The target is a SUKH-4 family immunity protein from Micromonospora.

Target sequence: MNADQFAAVAFLQRWDAESVTRWSSHQEAVIRHKRARAFLLQQGLPRRSLLFEAAEPTGRTQIRRGQVCVLLGSYDEGEQFFLDVERGQVLFGAEGFDDAFPVNATVEMFAQCLLVSERVYPYYSADAGPPAFLSVARRLEALLAAVDPATYELVGSFWKTFVHDVSVGDFAVEDVDWWSP

Starting minibinder: MRRLSPLFFILIVRMRREYRRLRRNGDRDGARELRRLFSDLLDFLDDVDDDDDDYDDKVEEYWDYYYSFRRRRRR

Folding the sequences together gives this model.
Amino acid sequence: MNADQFAAVAFLQRWDAESVTRWSSHQEAVIRHKRARAFLLQQGLPRRSLLFEAAEPTGRTQIRRGQVCVLLGSYDEGEQFFLDVERGQVLFGAEGFDDAFPVNATVEMFAQCLLVSERVYPYYSADAGPPAFLSVARRLEALLAAVDPATYELVGSFWKTFVHDVSVGDFAVEDVDWWSP
Amino acid sequence: MRRLSPLFFILIVRMRREYRRLRRNGDRDGARELRRLFSDLLDFLDDVDDDDDDYDDKVEEYWDYYYSFRRRRRR
Repeated sequence: MNADQFAAVAFLQRWDAESVTRWSSHQEAVIRHKRARAFLLQQGLPRRSLLFEAAEPTGRTQIRRGQVCVLLGSYDEGEQFFLDVERGQVLFGAEGFDDAFPVNATVEMFAQCLLVSERVYPYYSADAGPPAFLSVARRLEALLAAVDPATYELVGSFWKTFVHDVSVGDFAVEDVDWWSP
Repeated sequence: MRRLSPLFFILIVRMRREYRRLRRNGDRDGARELRRLFSDLLDFLDDVDDDDDDYDDKVEEYWDYYYSFRRRRRR
């Protein structure tokens, strides 16, 4: 089984049909990028994960730095993920700002990066210190960069900053309280 | 609309999230310290020129402050 076949099987096993949000035919019409549209219609994104909660698809667009986008979901109330409807890339933005920064070149890669981040979690043992933080961060970096190396290496890459957060101990279980009871 | 480097944008987003967390947890001293750091960053961004040679050094400086702050408050 090659890496692409393994990733596809792992994604399906991790994101069952009741765990994803799919777009409808009316909502997906604004997505001009054919592969992104097909992915959101047929497979979808996780309804809720460590770093992502899917928004209800509305078909409404907005413009960020000249790119026509739709909201995919959020990590926290003011931190948002968007799909560029023409290019199919995933962008990160925030409430109150018009800026948008790269996350992944495709929505498929974004779903795979979400899965990677979920599979490795929890990142720290109860007694973990800085060497353990760095160790798991290096593992996450290798996995995430392999999914989308060109985007990962960009300045301000969302996944690169996420890896740095992990390297300083930022994702302990108590720090991920917005989705924990 | 002000154009931000990706790293300053992400830092601002991280600071807003952490501020909410500190307030929820009742860490008034941490929230106050972070608010001062955030205010200082916004003052810098208000004053910086588009061609300021210090910009990249300041990006690194503010990220270092933020992560040092985070390490102190995680305990």

Every structure and binding outcome here is a computed prediction, and nothing has been measured.

The first mutant is R74->Y, in the binder's third helix, where the arginine has no lasting contact with the target. The edit is predicted to be harmless but no real help. The tyrosine rests against target D175, which apparently adds little, and the starting design remains the parent.

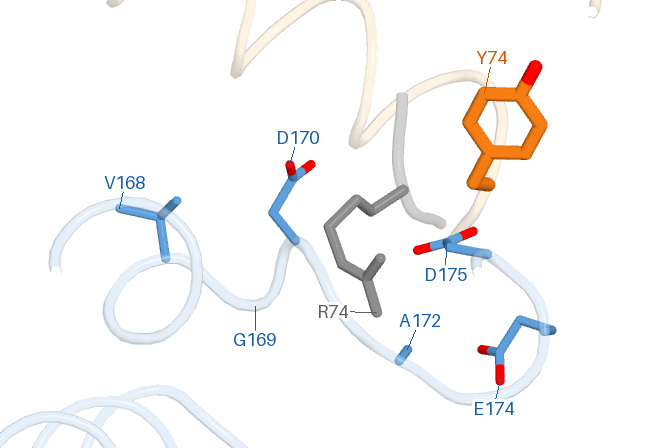
R74->Y near target V168, D170 and D175, with the old side chain gray, the new one orange and target residues blue. These views use one predicted model apiece and draw its polar contacts as dashes; the text follows the consensus of the predictions, so the two can differ.

Next come R16->M, R17->K and Y67->L together. In the first helix, R16 hydrogen bonds to the backbone of target E95, while R17 lies against target Y75 and forms a salt bridge with E79. Y67, in the third helix, touches target H164. This mutant is a poorer predicted binder and is dropped. It cannot be placed reliably on the target. Methionine cannot donate arginine's hydrogen bond, lysine has less reach and leucine has no ring, but their effects can't be separated.

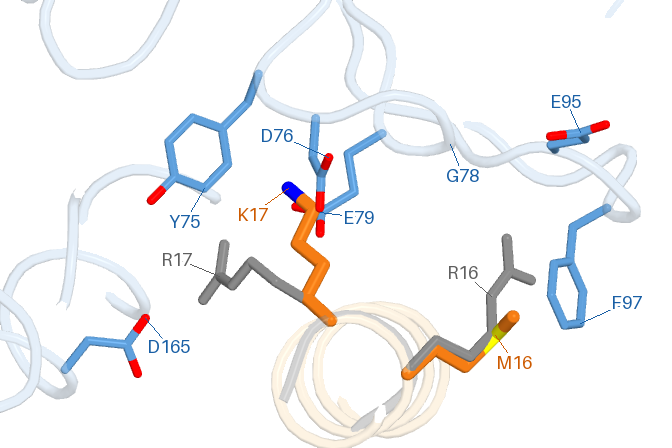
R17->K and R16->M laid onto the parent's pose, near target Y75, E79 and E95.

F9->W enlarges a first-helix ring that nestles among target F92, G93, A94, F97, D99 and F101. The modelled interaction gets weaker, so F9 stays. No convincing binding mode emerges, perhaps because this largely hydrophobic pocket lacks room for an indole.

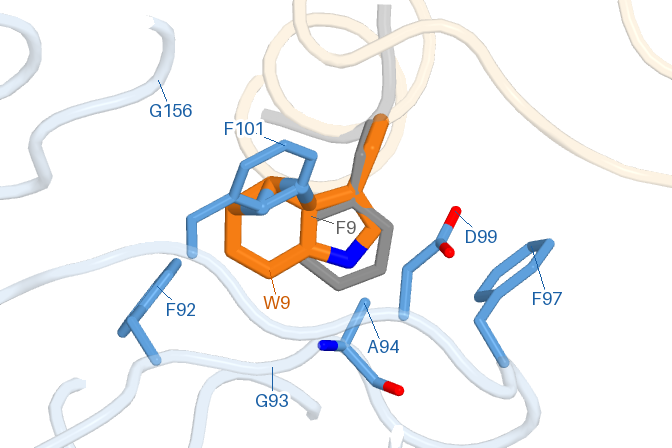
F9->W among target F92, G93, A94, F97, D99 and F101.

P6->A, R14->V and Y67->F are tried as a set. The binder's P6 touches target F101 and V155, R14 makes a salt bridge with target D165, and Y67 meets target H164. The result is a predicted loss, and the parent is unchanged. The mutant's position on the target is uncertain. Removing a positive charge beside an aspartate could be costly, though either of the other edits could contribute.

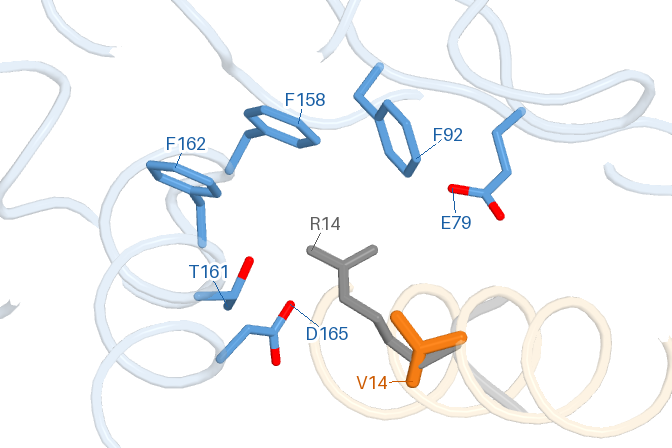
R14->V laid onto the parent's pose, near target E79, T161 and D165.

W63->F changes a third-helix tryptophan that has no consistent partner on the target. The modelled interface improves, and this mutant becomes the parent. F63 reaches target H164, the binder's R14 now touches target T161, and its R70 and R71 meet target V168. The smaller ring probably lets this helix settle closer.

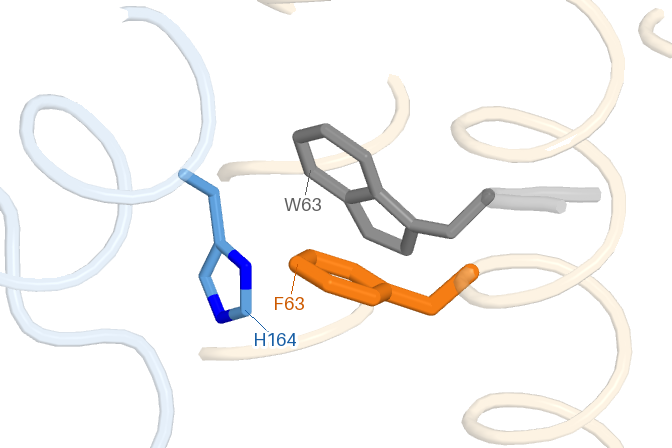
W63->F beside target H164.

P6->A is now tested alone, replacing a proline that leans on target F101. It is predicted to be helpful and is carried forward. The binder repositions, with A6 touching target G93, F97 and F101 and making a backbone hydrogen bond to D99. The binder's R70 gains a hydrogen bond to the backbone of target V168, although F9 loses part of its pocket. Alanine is small and has the backbone NH that proline lacks, which may explain the gain. An edit from a losing combination can be worth retesting alone.

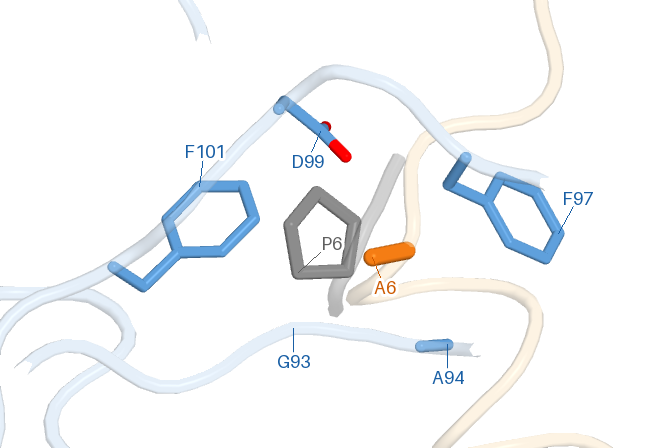
P6->A with the old binder laid onto the new pose, near target G93, F97, D99 and F101.

The next mutant combines R14->A, R21->M and R74->E. In this parent, R14 forms salt bridges with target E79 and D165, and R21 has no regular partner. R74 lies against target F133 and V168 and hydrogen bonds to the V168 backbone. The modelled interaction gets much weaker, so all three edits are discarded. The binder sits differently, and none of the new side chains keeps hold of the target. Removing three positive charges and adding a negative one likely suits this acidic surface badly.

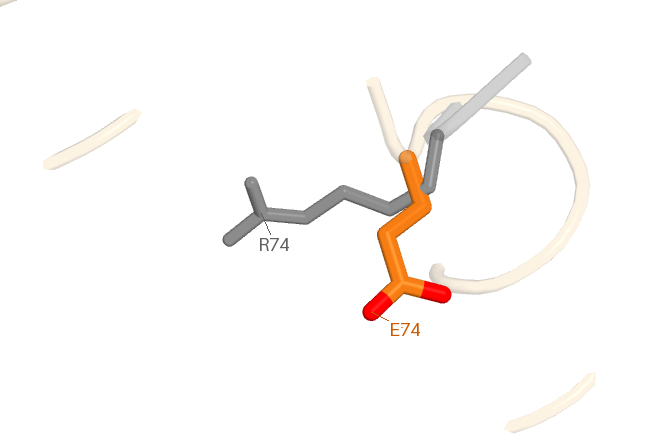
R74->E with the old binder laid onto the new pose, and no target residue close enough to draw.

R17->H, R21->H and R70->F also come as a group. R17 pairs with target D76, while R21 makes no stable contact. R70 forms a salt bridge with target D170 and engages V168 through both packing and a backbone hydrogen bond. A large predicted loss follows, and the parent stands. No dependable complex is found. Histidine is mostly neutral and phenylalanine has no charge, so lost salt bridges are a plausible cause, without any one edit being singled out.

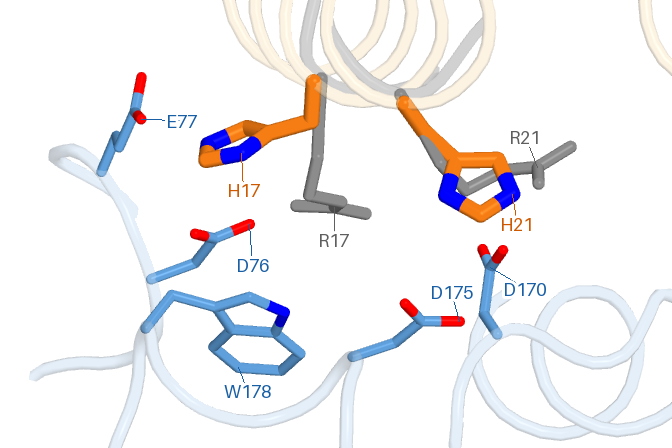
R17->H and R21->H laid onto the parent's pose, near target D76, D170 and D175.

With L42->M, E60->Q and R70->K, the edits fall in the second and third helices. L42 has no persistent target contact, E60 touches target V155, and R70 holds target V168 and D170. The modelled interface deteriorates, and the set is left behind. K70 keeps the D170 salt bridge but loses V168, and neither M42 nor Q60 engages the target. As the binder moves, A6 loses its hydrogen bond to target D99, while F9 regains target G93 and F101. The losses seem to outweigh the gains.

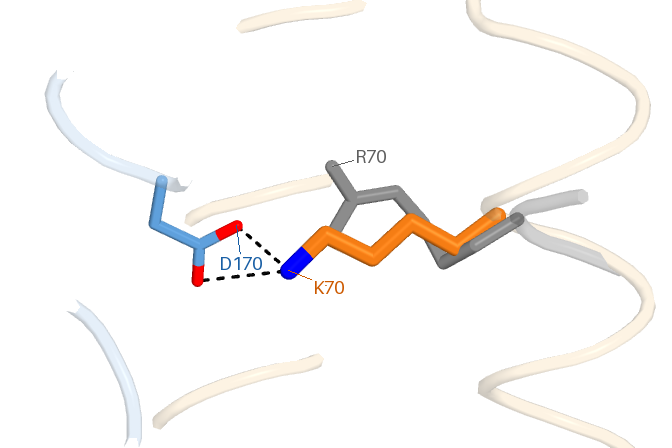
R70->K with the old binder laid onto the new pose, beside target D170.

Y67->F on its own removes just a hydroxyl. Here the tyrosine lies against target H164 and V168 and hydrogen bonds to D165. The mutant is a far poorer predicted binder, so tyrosine is retained. F67 touches target T161 and H164, but the D165 bond is gone, as is the binder's R70 bond to the target V168 backbone. The hydroxyl probably helps fix the third helix in place.

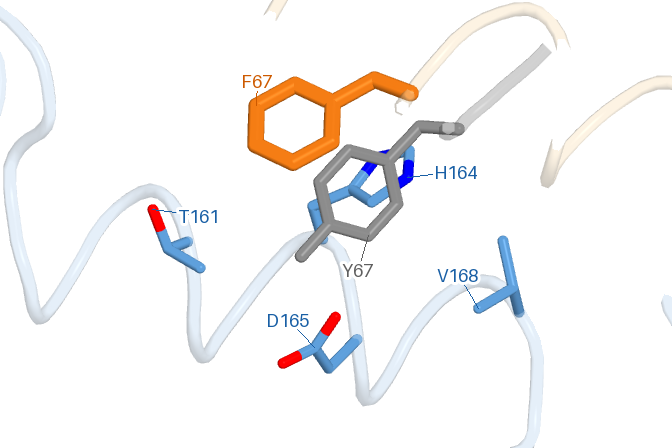
Y67->F near target T161, H164, D165 and V168.

E60->Q, also alone, neutralizes the glutamate that touches target V155. This is predicted to be harmful, and E60 stays. Glutamine loses that contact, though why such a similar shape should do so is unclear. The edit could account for the earlier loss when it accompanied L42->M and R70->K.

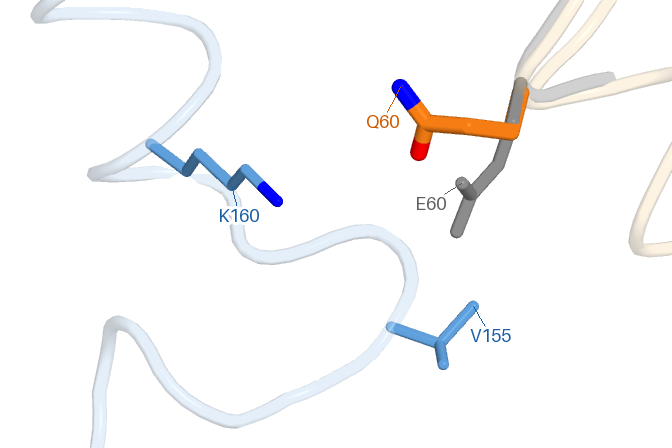
E60->Q near target V155 and K160.

L7->S puts a small polar residue in the first helix, where leucine touches target F101 and G156. The modelled interaction gets stronger, giving a new parent. S7 hydrogen bonds to the backbone of target V155. The binder slides so that F9 recovers target F92, G93 and F101, while L4 and A6 give up target F97. Less bulk at position 7 may let F9 sit more fully in its pocket.

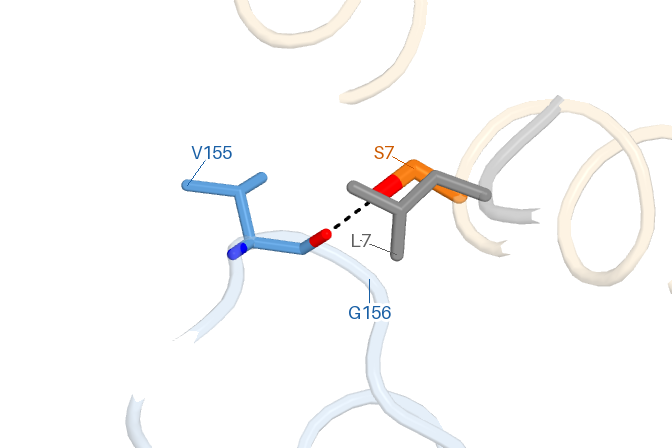
L7->S with the old binder laid onto the new pose, beside target V155 and G156.

R21->H is now made by itself, at a first-helix arginine that still has no fixed partner. The modelled interface deteriorates sharply, and R21 is kept. Yet H21 hydrogen bonds to target D76 and touches W178 and W179, while the binder's I10 loses target F158. The contacts don't readily explain so large a drop. Arginine may attract this acidic region even without a lasting salt bridge, which would fit the earlier mutants lacking R21.

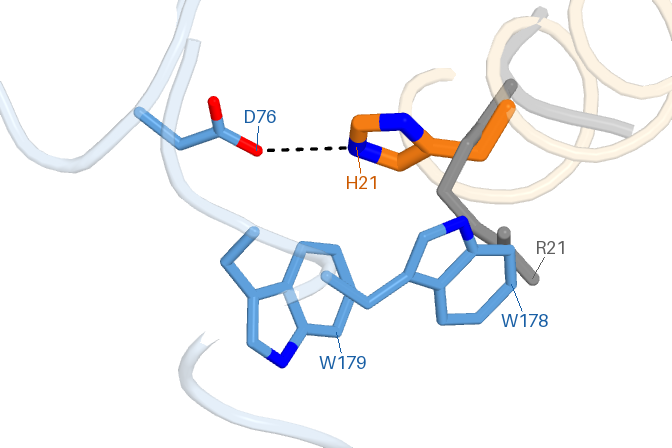
R21->H with the old binder laid onto the new pose, near target D76, W178 and W179.

Y67->F returns in the serine-containing parent, where the tyrosine hydrogen bonds to both target D165 and the T161 backbone and lies against H164 and V168. Again the predicted loss is large, and the edit is rejected. This time no trustworthy placement is found at all, which strengthens the inference that the hydroxyl is an anchor.

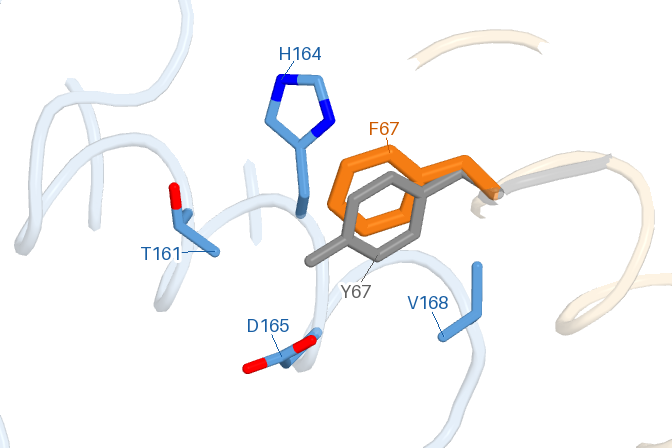
Y67->F laid onto the parent's pose, near target T161, H164, D165 and V168.

Another mutant carries S5->D, R70->K and R73->V. S5, in the loop before the first helix, only grazes target F101. R70 touches target V168 and pairs with D170, and R73 has no enduring contact. Together they give a predicted gain and are adopted. K70 bridges both target D165 and D170 while keeping V168, whereas D5 and V73 contact the target much as their predecessors did. The binder's S7 switches its hydrogen bond to the target G156 backbone, and L4 and R20 gain hydrogen bonds to target R65 and E77, respectively. The extra salt bridge is an appealing explanation, but R70->K also appeared in a losing set and is never tested alone.

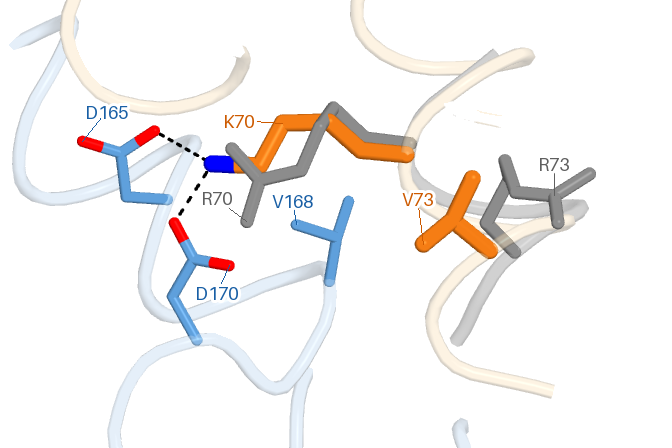
R70->K and R73->V near target D165, V168 and D170.

F9->L swaps the ring held by target F92, G93, F97, D99 and F101 for a smaller aliphatic side chain. The modelled interaction gets far weaker, and phenylalanine remains. L9 occupies much the same pocket but no longer reaches target F92. The binder's L4, V13 and R14 also lose contacts with target R65, A94 and T161, respectively. Together with the tryptophan result, this suggests a pocket fitted to phenylalanine's size and flat shape.

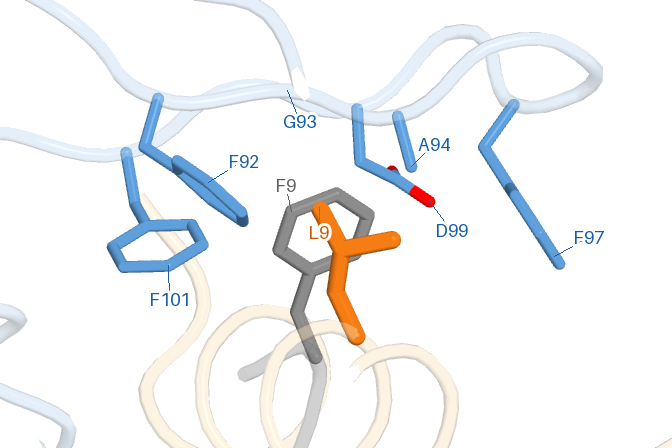
F9->L among target F92, G93, A94, F97, D99 and F101.

The best design overall carries S5->D, P6->A, L7->S, W63->F, R70->K and R73->V. It is a far better predicted binder than the start, with a confidently modelled interface.

Final sequence: MRRLDASFFILIVRMRREYRRLRRNGDRDGARELRRLFSDLLDFLDDVDDDDDDYDDKVEEYFDYYYSFKRRVRR

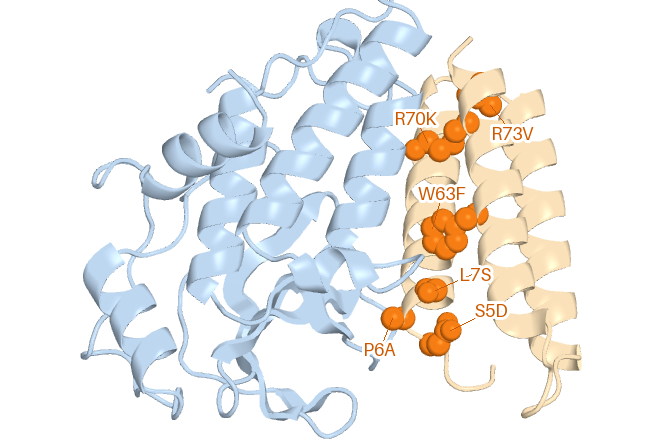
The whole final complex, with the target pale blue, the binder pale orange and side chains that differ from the start as orange spheres.

For this target, the predictions favor a first helix that seats F9 among target F92, F97 and F101, with neither tryptophan nor leucine in its place. The binder's I10, I12 and V13 extend that hydrophobic face, though none was varied. Small residues are preferred nearby: alanine at 6, and serine at 7, where it can bond to the target backbone.

Along the third helix, the models favor phenylalanine over tryptophan at 63, glutamate over glutamine at 60, and especially tyrosine at 67, whose hydroxyl reaches target D165 and the T161 backbone.

The target's acidic D76, E79, D165, D170 and D175 appear to want positive partners, supplied by the binder's R14, R17, R21, K70 and R74. Among these, only R21 is shown to matter by a single edit, and position 74 tolerates tyrosine in the starting design. The predictions argue against stripping several of these charges at once, removing the Y67 hydroxyl or resizing F9.